Side-chain swaps in a minibinder against a CGNR zinc finger protein

The target is a zinc finger CGNR domain-containing protein from Pseudonocardiaceae.

Target sequence, possibly a single domain: MAGQDTVRADLDLVCRFVNTRGILADDPHAREEIGTPEALSAWWQAQGLTELHVTNDDVVEAHVMREGLRALLAEHNEAAGPDDEDAVVAMRTLAAELRLQVDDTTVLRPTDSGTARTGLAWLLAAMTLGRANGSWTRLKVCADSNCREAFRDTTRNRSRTWCSMQVCGARAKQRTFATRHRV

Starting minibinder sequence: MSSEDSSRRAEEIRNRVMREVMRLIRLISESGLPPSEKARAARAVFKAASWVFEAIGEEARRRRRDDDDD

This is the structural model for those sequences.
Amino acid sequence: MAGQDTVRADLDLVCRFVNTRGILADDPHAREEIGTPEALSAWWQAQGLTELHVTNDDVVEAHVMREGLRALLAEHNEAAGPDDEDAVVAMRTLAAELRLQVDDTTVLRPTDSGTARTGLAWLLAAMTLGRANGSWTRLKVCADSNCREAFRDTTRNRSRTWCSMQVCGARAKQRTFATRHRV
Amino acid sequence: MSSEDSSRRAEEIRNRVMREVMRLIRLISESGLPPSEKARAARAVFKAASWVFEAIGEEARRRRRDDDDD
Repeated sequence: MAGQDTVRADLDLVCRFVNTRGILADDPHAREEIGTPEALSAWWQAQGLTELHVTNDDVVEAHVMREGLRALLAEHNEAAGPDDEDAVVAMRTLAAELRLQVDDTTVLRPTDSGTARTGLAWLLAAMTLGRANGSWTRLKVCADSNCREAFRDTTRNRSRTWCSMQVCGARAKQRTFATRHRV
Repeated sequence: MSSEDSSRRAEEIRNRVMREVMRLIRLISESGLPPSEKARAARAVFKAASWVFEAIGEEARRRRRDDDDD
């Protein structure tokens, strides 16, 4: 590739993007890492996509893509939330305007360069390749409704349901124990 | 109101705006409008959201810069 773009379009990119919004276990407020043009630009720079001019239009589109991707991942773990159907539709409406091409190494790549939409197209490329190689359904969101962090399930039988057994799994089991002992 | 409280409020407003954006996009998607009109309407909804994000960002930047000197 002759461009200045060093993005790796893999499932870890998708996980990191979805996780730019997180909810701490005992904090009702969401943490937002891409809420401004400057923050979104810096985030893409860390992924290898530099020299972006980012606007609030781009921030809105990034949020649409992020929540749509989260909703798709939630389907893999039966962790769907109440807004997920709307999120998928909004994401697909946006995605219809993104363009990919096949380069000389048979790798899907954005047709445009140097924009925030270039980054969104890389996310679609990662999803498309993950679907084609069968790994897409390993991306999930944590079954703990207070978490919903994205993770890649690397277990042999694809049975993982929490982003961390030590943290979220233990918390879910504590809630079950407490409910059982409220008598 | 502290800078952290203002930032949390702005994030909450952005989240609420995005929920309404997604609902409107679904309404447009389920309409009988031609595809080009659906695309145009969806872009208008995204643009309106971006103006709200811009306004929230300007106000937050102004408050951090112009904090009262009590």

All structures and outcomes here come from computer prediction, and nothing has been measured in a laboratory.

The first design pairs R14N with M18F, both in the binder's first helix, and is computed to be strongly unfavorable. R14 originally grazes G35 in a target loop, while M18 rests against the target's helical V60 and H63. The variant cannot be placed reliably on the target. A rigid ring may fit poorly where flexible methionine sat, but the swaps cannot be separated here.

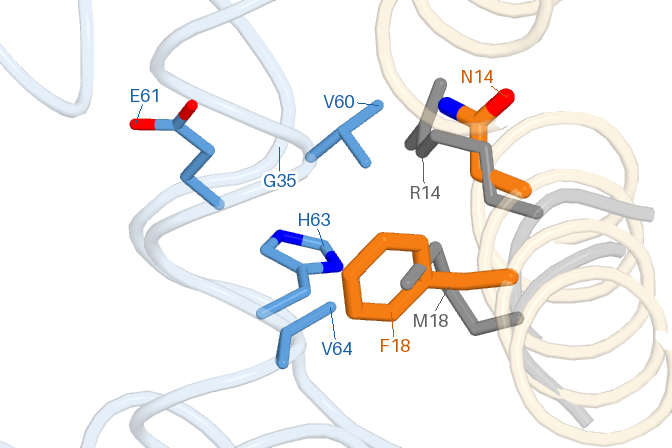
M18F and R14N laid onto the earlier pose near target G35, V60 and H63, with old side chains gray, new ones orange and target residues blue. Each close-up shows one of several predicted models, with close polar atoms joined by dashes; a bond that most other predictions lack is treated as absent in the text.

Combining M18G with E54T makes the binder far less likely to bind, by the model, and leaves its position uncertain. Glycine removes the side chain that met target V60 and H63 and tends to destabilize helices. E54, in the second helix, only brushes target N56, so position 18 is the likelier cause.

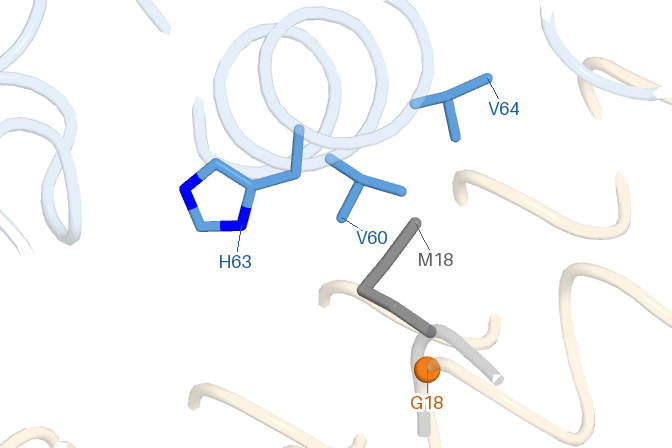
M18G beside target V60, H63 and V64.

M22Q, in the first helix, is inferior by the score. Methionine lies across target D86, A87 and A90, whereas glutamine keeps D86 and A87 but loses A90. Binder R14 gains a hydrogen bond to the backbone of target G35, and M18 reaches target V64, without making up the difference. The small alanine surface probably prefers a nonpolar partner to an amide.

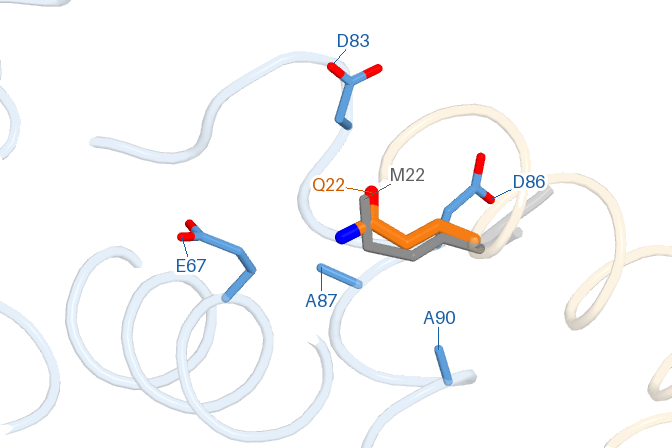
M22Q with target D86, A87 and A90.

R43L, in the second helix, is predicted to weaken binding greatly. The arginine forms a salt bridge with target E97, which uncharged leucine cannot do, and no dependable pose remains. That charge pair may help position the helix.

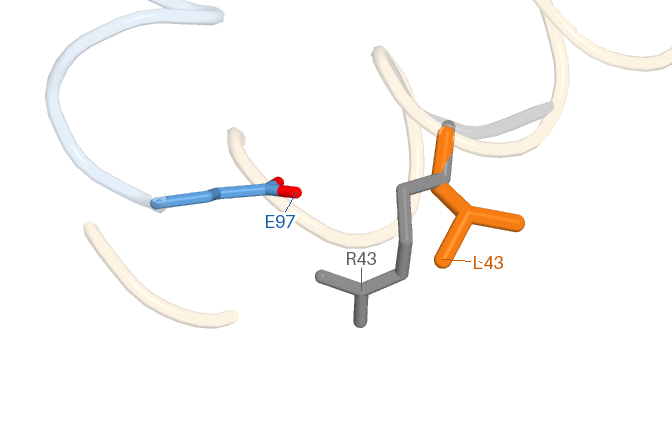
R43L laid onto the earlier pose near target E97.

A design carrying R26T and F53H is computed to be unfavorable. R26 packs against target E85 and D86 and forms salt bridges with them, while threonine offers only a hydrogen bond to D86. F53 covers target N56, V59 and V60, but the more polar histidine keeps only V60. Elsewhere, binder M18 loses target H63, although R19 gains a salt bridge to target D83 and S50 a hydrogen bond to the backbone of target D57. Either swap could explain the decline.

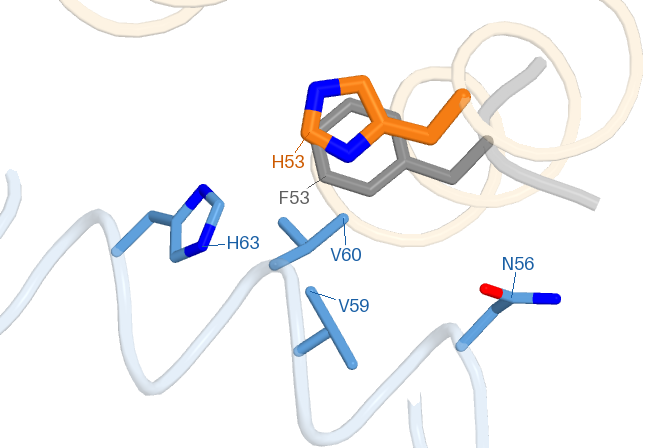
F53H among target N56, V59, V60 and H63.

With R19M and F46H, the binder is less likely to bind, by the model. Methionine preserves the packing of R19 against target D83, and binder N15 settles against target R21. In the second helix, F46 touches target V60, V64 and L94, and histidine loses L94. A polar ring on this hydrophobic patch is a plausible cause, though the missing charge at 19 may contribute.

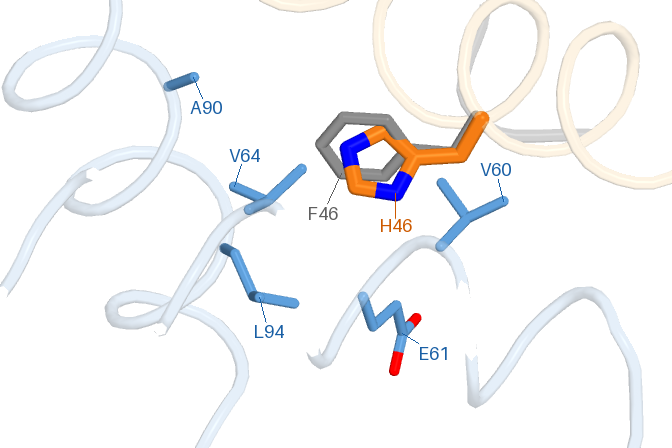
F46H facing target V60, V64 and L94.

Next, M18F is paired with K47R, and the result is far inferior by the score. K47, in the second helix, forms a salt bridge with target D57, and M18 meets target V60 and H63, but the variant has no trustworthy pose to compare. Since arginine retains the charge, suspicion falls more on the phenylalanine.

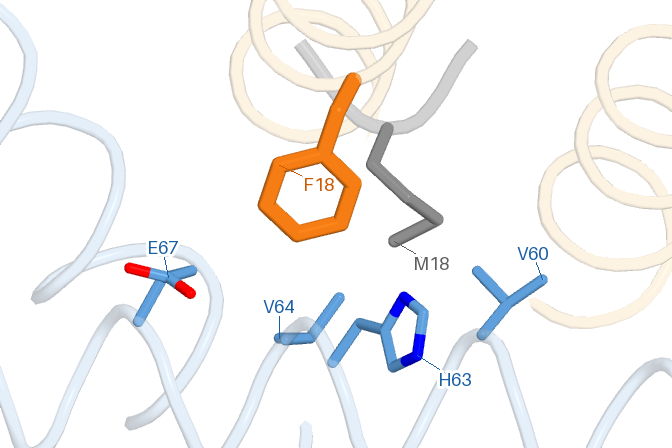
M18F near target V60, H63, V64 and E67.

M18F together with R26L is predicted to weaken binding sharply, and the model cannot settle on a complex. Leucine has no charge to offer target E85 and D86, the salt-bridge partners of R26. Every design containing F18 has now fared very poorly, which suggests that the site by target V60 and H63 tolerates the ring badly.

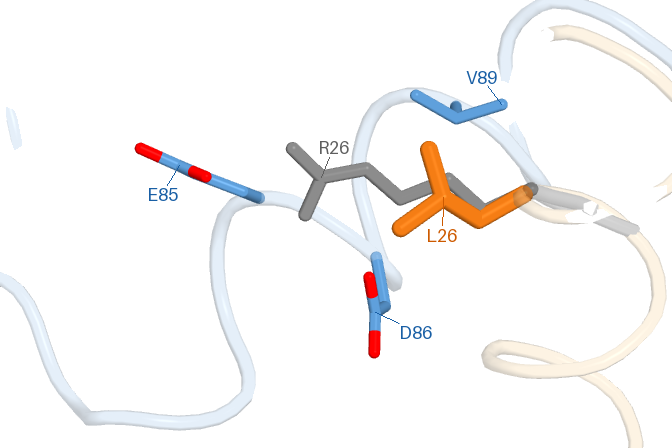
R26L beside target E85, D86 and V89.

The first-helix swaps R19K and S29L are computed to be highly unfavorable, with no reliable placement on the target. R19 lies against target D83, and lysine keeps its charge. S29 only skims target V89, so the bulkier leucine might crowd that edge, although the contacts do not establish this.

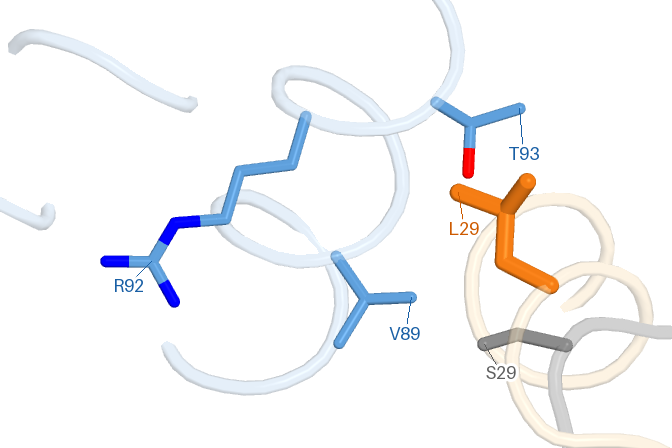
S29L laid onto the earlier pose near target V89, R92 and T93.

By the model, a design with R14H and K47M is much less likely to bind, and its pose is uncertain. R14 has only a marginal contact with target G35, whereas K47 pairs with target D57. Methionine resembles lysine in shape but is neutral, so the missing salt bridge is a reasonable suspect.

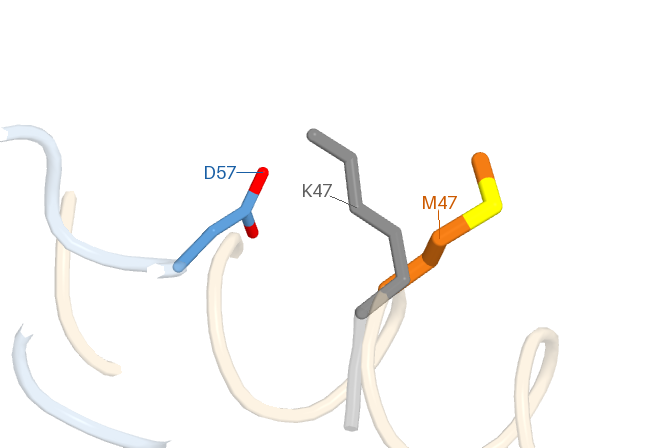
K47M laid onto the earlier pose near target D57.

K47R alone is inferior by the score. Arginine keeps the salt bridge to target D57, so the contacts do not explain the loss. The decline is smaller than when M18F accompanied it, supporting a separate cost for that phenylalanine.

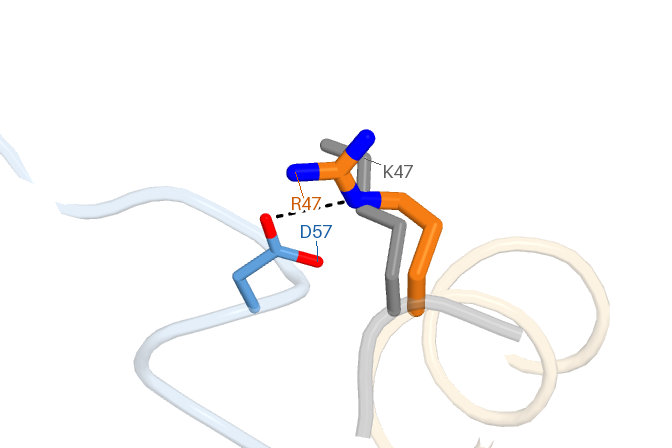
K47R opposite target D57.

N15Y, in the first helix, is predicted to strengthen binding. Asparagine only grazes target loop residues R21 and A30, while tyrosine packs against R21. A broad aromatic ring suits arginine's long chain and flat charged tip, which may account for the gain. Binder R19 also trades packing on target D83 for a salt bridge. This variant replaces the starting sequence as the working design.

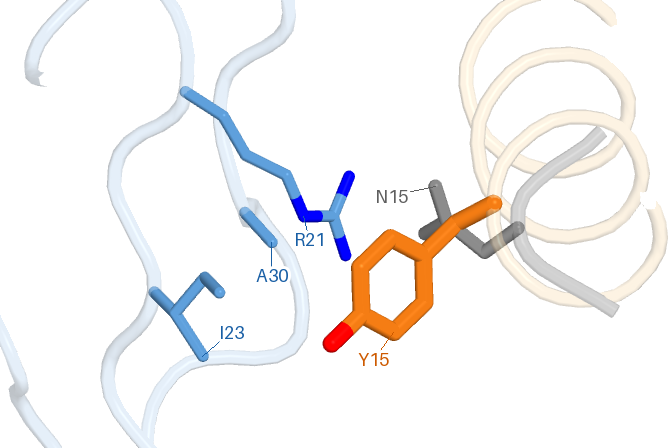
N15Y with target R21, I23 and A30.

Adding R19Q and K47L to the working design is computed to be strongly unfavorable. The swaps remove the charges that paired with target D83 and D57, respectively, and no convincing complex is found. As with K47M, a neutral residue at 47 accompanies a large loss, though this design alone cannot assign the cause.

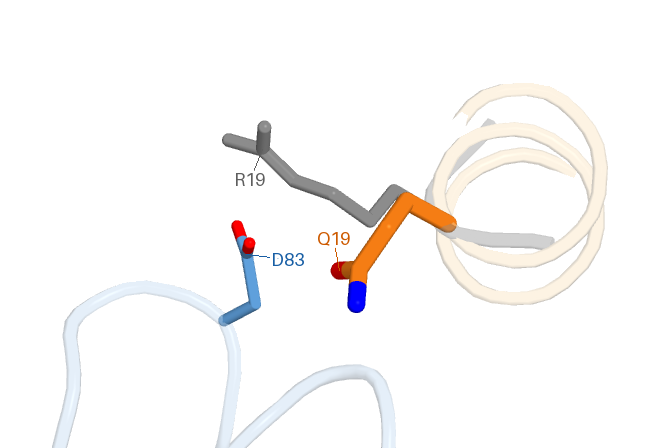
R19Q near target D83.

R8Q with R19Q is about level with the working design by the score, and is not kept. R8 leans on target loop residue H29, while glutamine makes no consistent contact. At 19, a hydrogen bond replaces the salt bridge to target D83. Both arginines therefore appear dispensable, pointing to K47L as the main liability in the previous design.

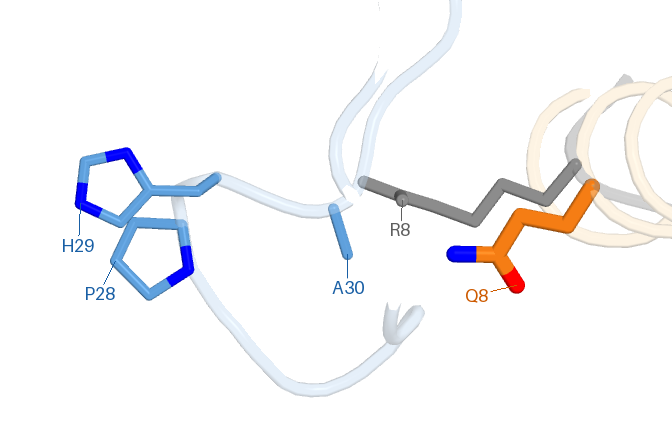
R8Q beside target P28, H29 and A30.

The second-helix swaps E54A and R61K are computed to be roughly neutral. Alanine brushes target N56 just as glutamate did, and neither residue at binder position 61 holds a steady target contact in this comparison. Little changes at the interface, and the working design stays as it is.

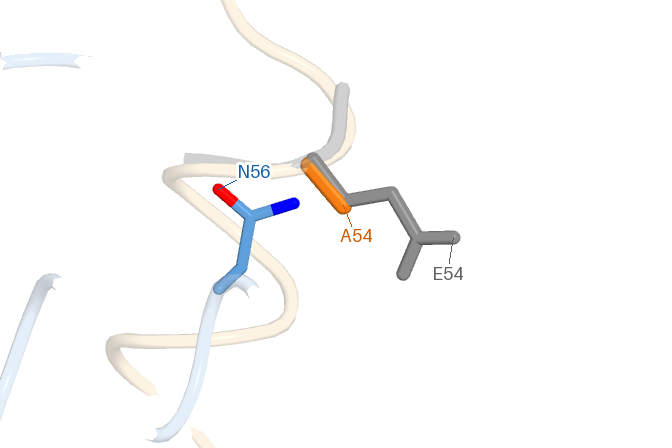
E54A next to target N56.

With M18V and L24M, both in the first helix, the design is more likely to bind, by the model. Valine keeps methionine's contact with target H63 but gives up V60, and binder F46 gains packing against target E61. Position 24 has no steady target contact with either residue. A compact nonpolar side chain at 18 may let the helices seat better, which would fit the poor results with bulky phenylalanine and with glycine. Neither swap is tested alone, and both enter the working design.

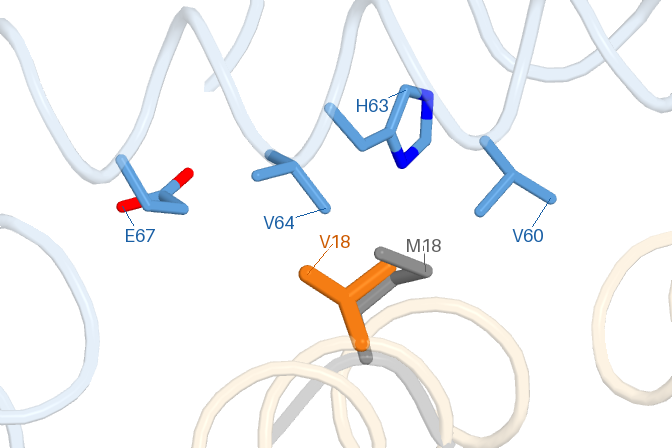
M18V near target V60, H63, V64 and E67.

R19K is predicted to leave binding essentially unchanged, and is not adopted. Lysine retains the salt bridge to target D83 while losing arginine's packing there. This tolerance suggests that S29L drove the earlier loss when the two were paired, although the surrounding sequence has since changed.

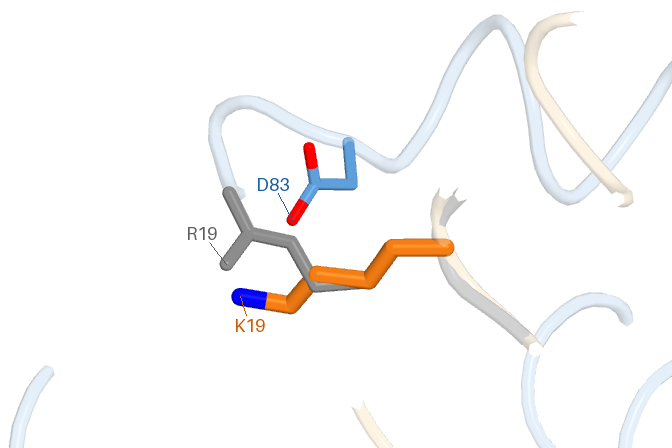
R19K opposite target D83.

A design with F53A and E54Y is far inferior by the score. In the working design F53 spans target N56, V59, V60 and H63, and alanine holds none of them. Tyrosine at 54 packs against N56, which glutamate only brushed, while binder E12 gains a hydrogen bond to target H29 and K47 packs on target D57. These additions apparently cannot replace the ring at 53, although a cost from tyrosine itself is not excluded.

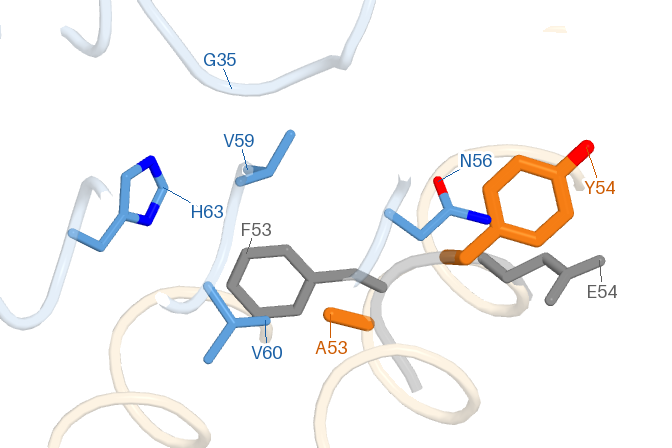
F53A and E54Y with target N56, V59, V60 and H63.

The best design overall carries N15Y, M18V and L24M. It is far superior to the start by the score, and its interface is modelled with confidence.

Final sequence: MSSEDSSRRAEEIRYRVVREVMRMIRLISESGLPPSEKARAARAVFKAASWVFEAIGEEARRRRRDDDDD

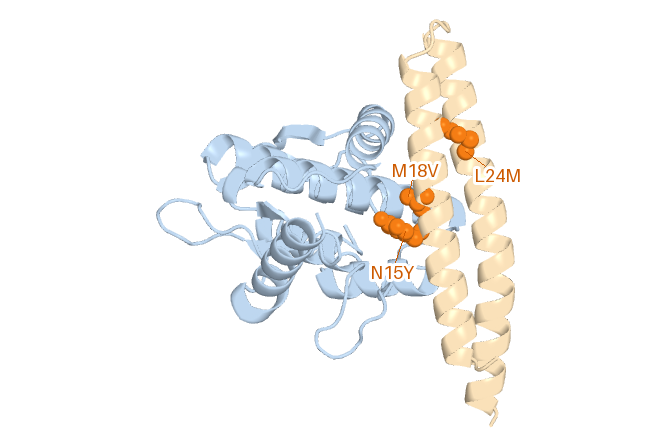
The final complex, with the target pale blue, the binder pale orange and side chains that differ from the start as orange spheres.

Against this target, the predictions favor a nonpolar center on the binder. Phenylalanines at 46 and 53 cover the target helix around V59, V60 and V64, and M22 lies over target A87 and A90. I25, A49 and S50, which hydrogen-bonds to target D57, complete this surface but are untested. The model also prefers tyrosine at 15 against target R21 and, with the caveat that M24 arrived alongside it, valine at 18 against target H63.

Around that center, the predictions favor positive side chains facing the target's acidic residues: lysine specifically at 47 for D57, and probably arginine at 26 for E85 and D86. R43 is also worth keeping, although its starting salt bridge to target E97 is not among the final contacts. Binder positions 8, 19, 54 and 61 accept some substitutions, even though R61 pairs with target E38 in the final model. The changes to avoid, on this computed evidence, are phenylalanine or glycine at 18, polar replacements at 22, 46 and 53, removal of the ring at 53, loss of charge at 26, 43 or 47, and probably added bulk at 29.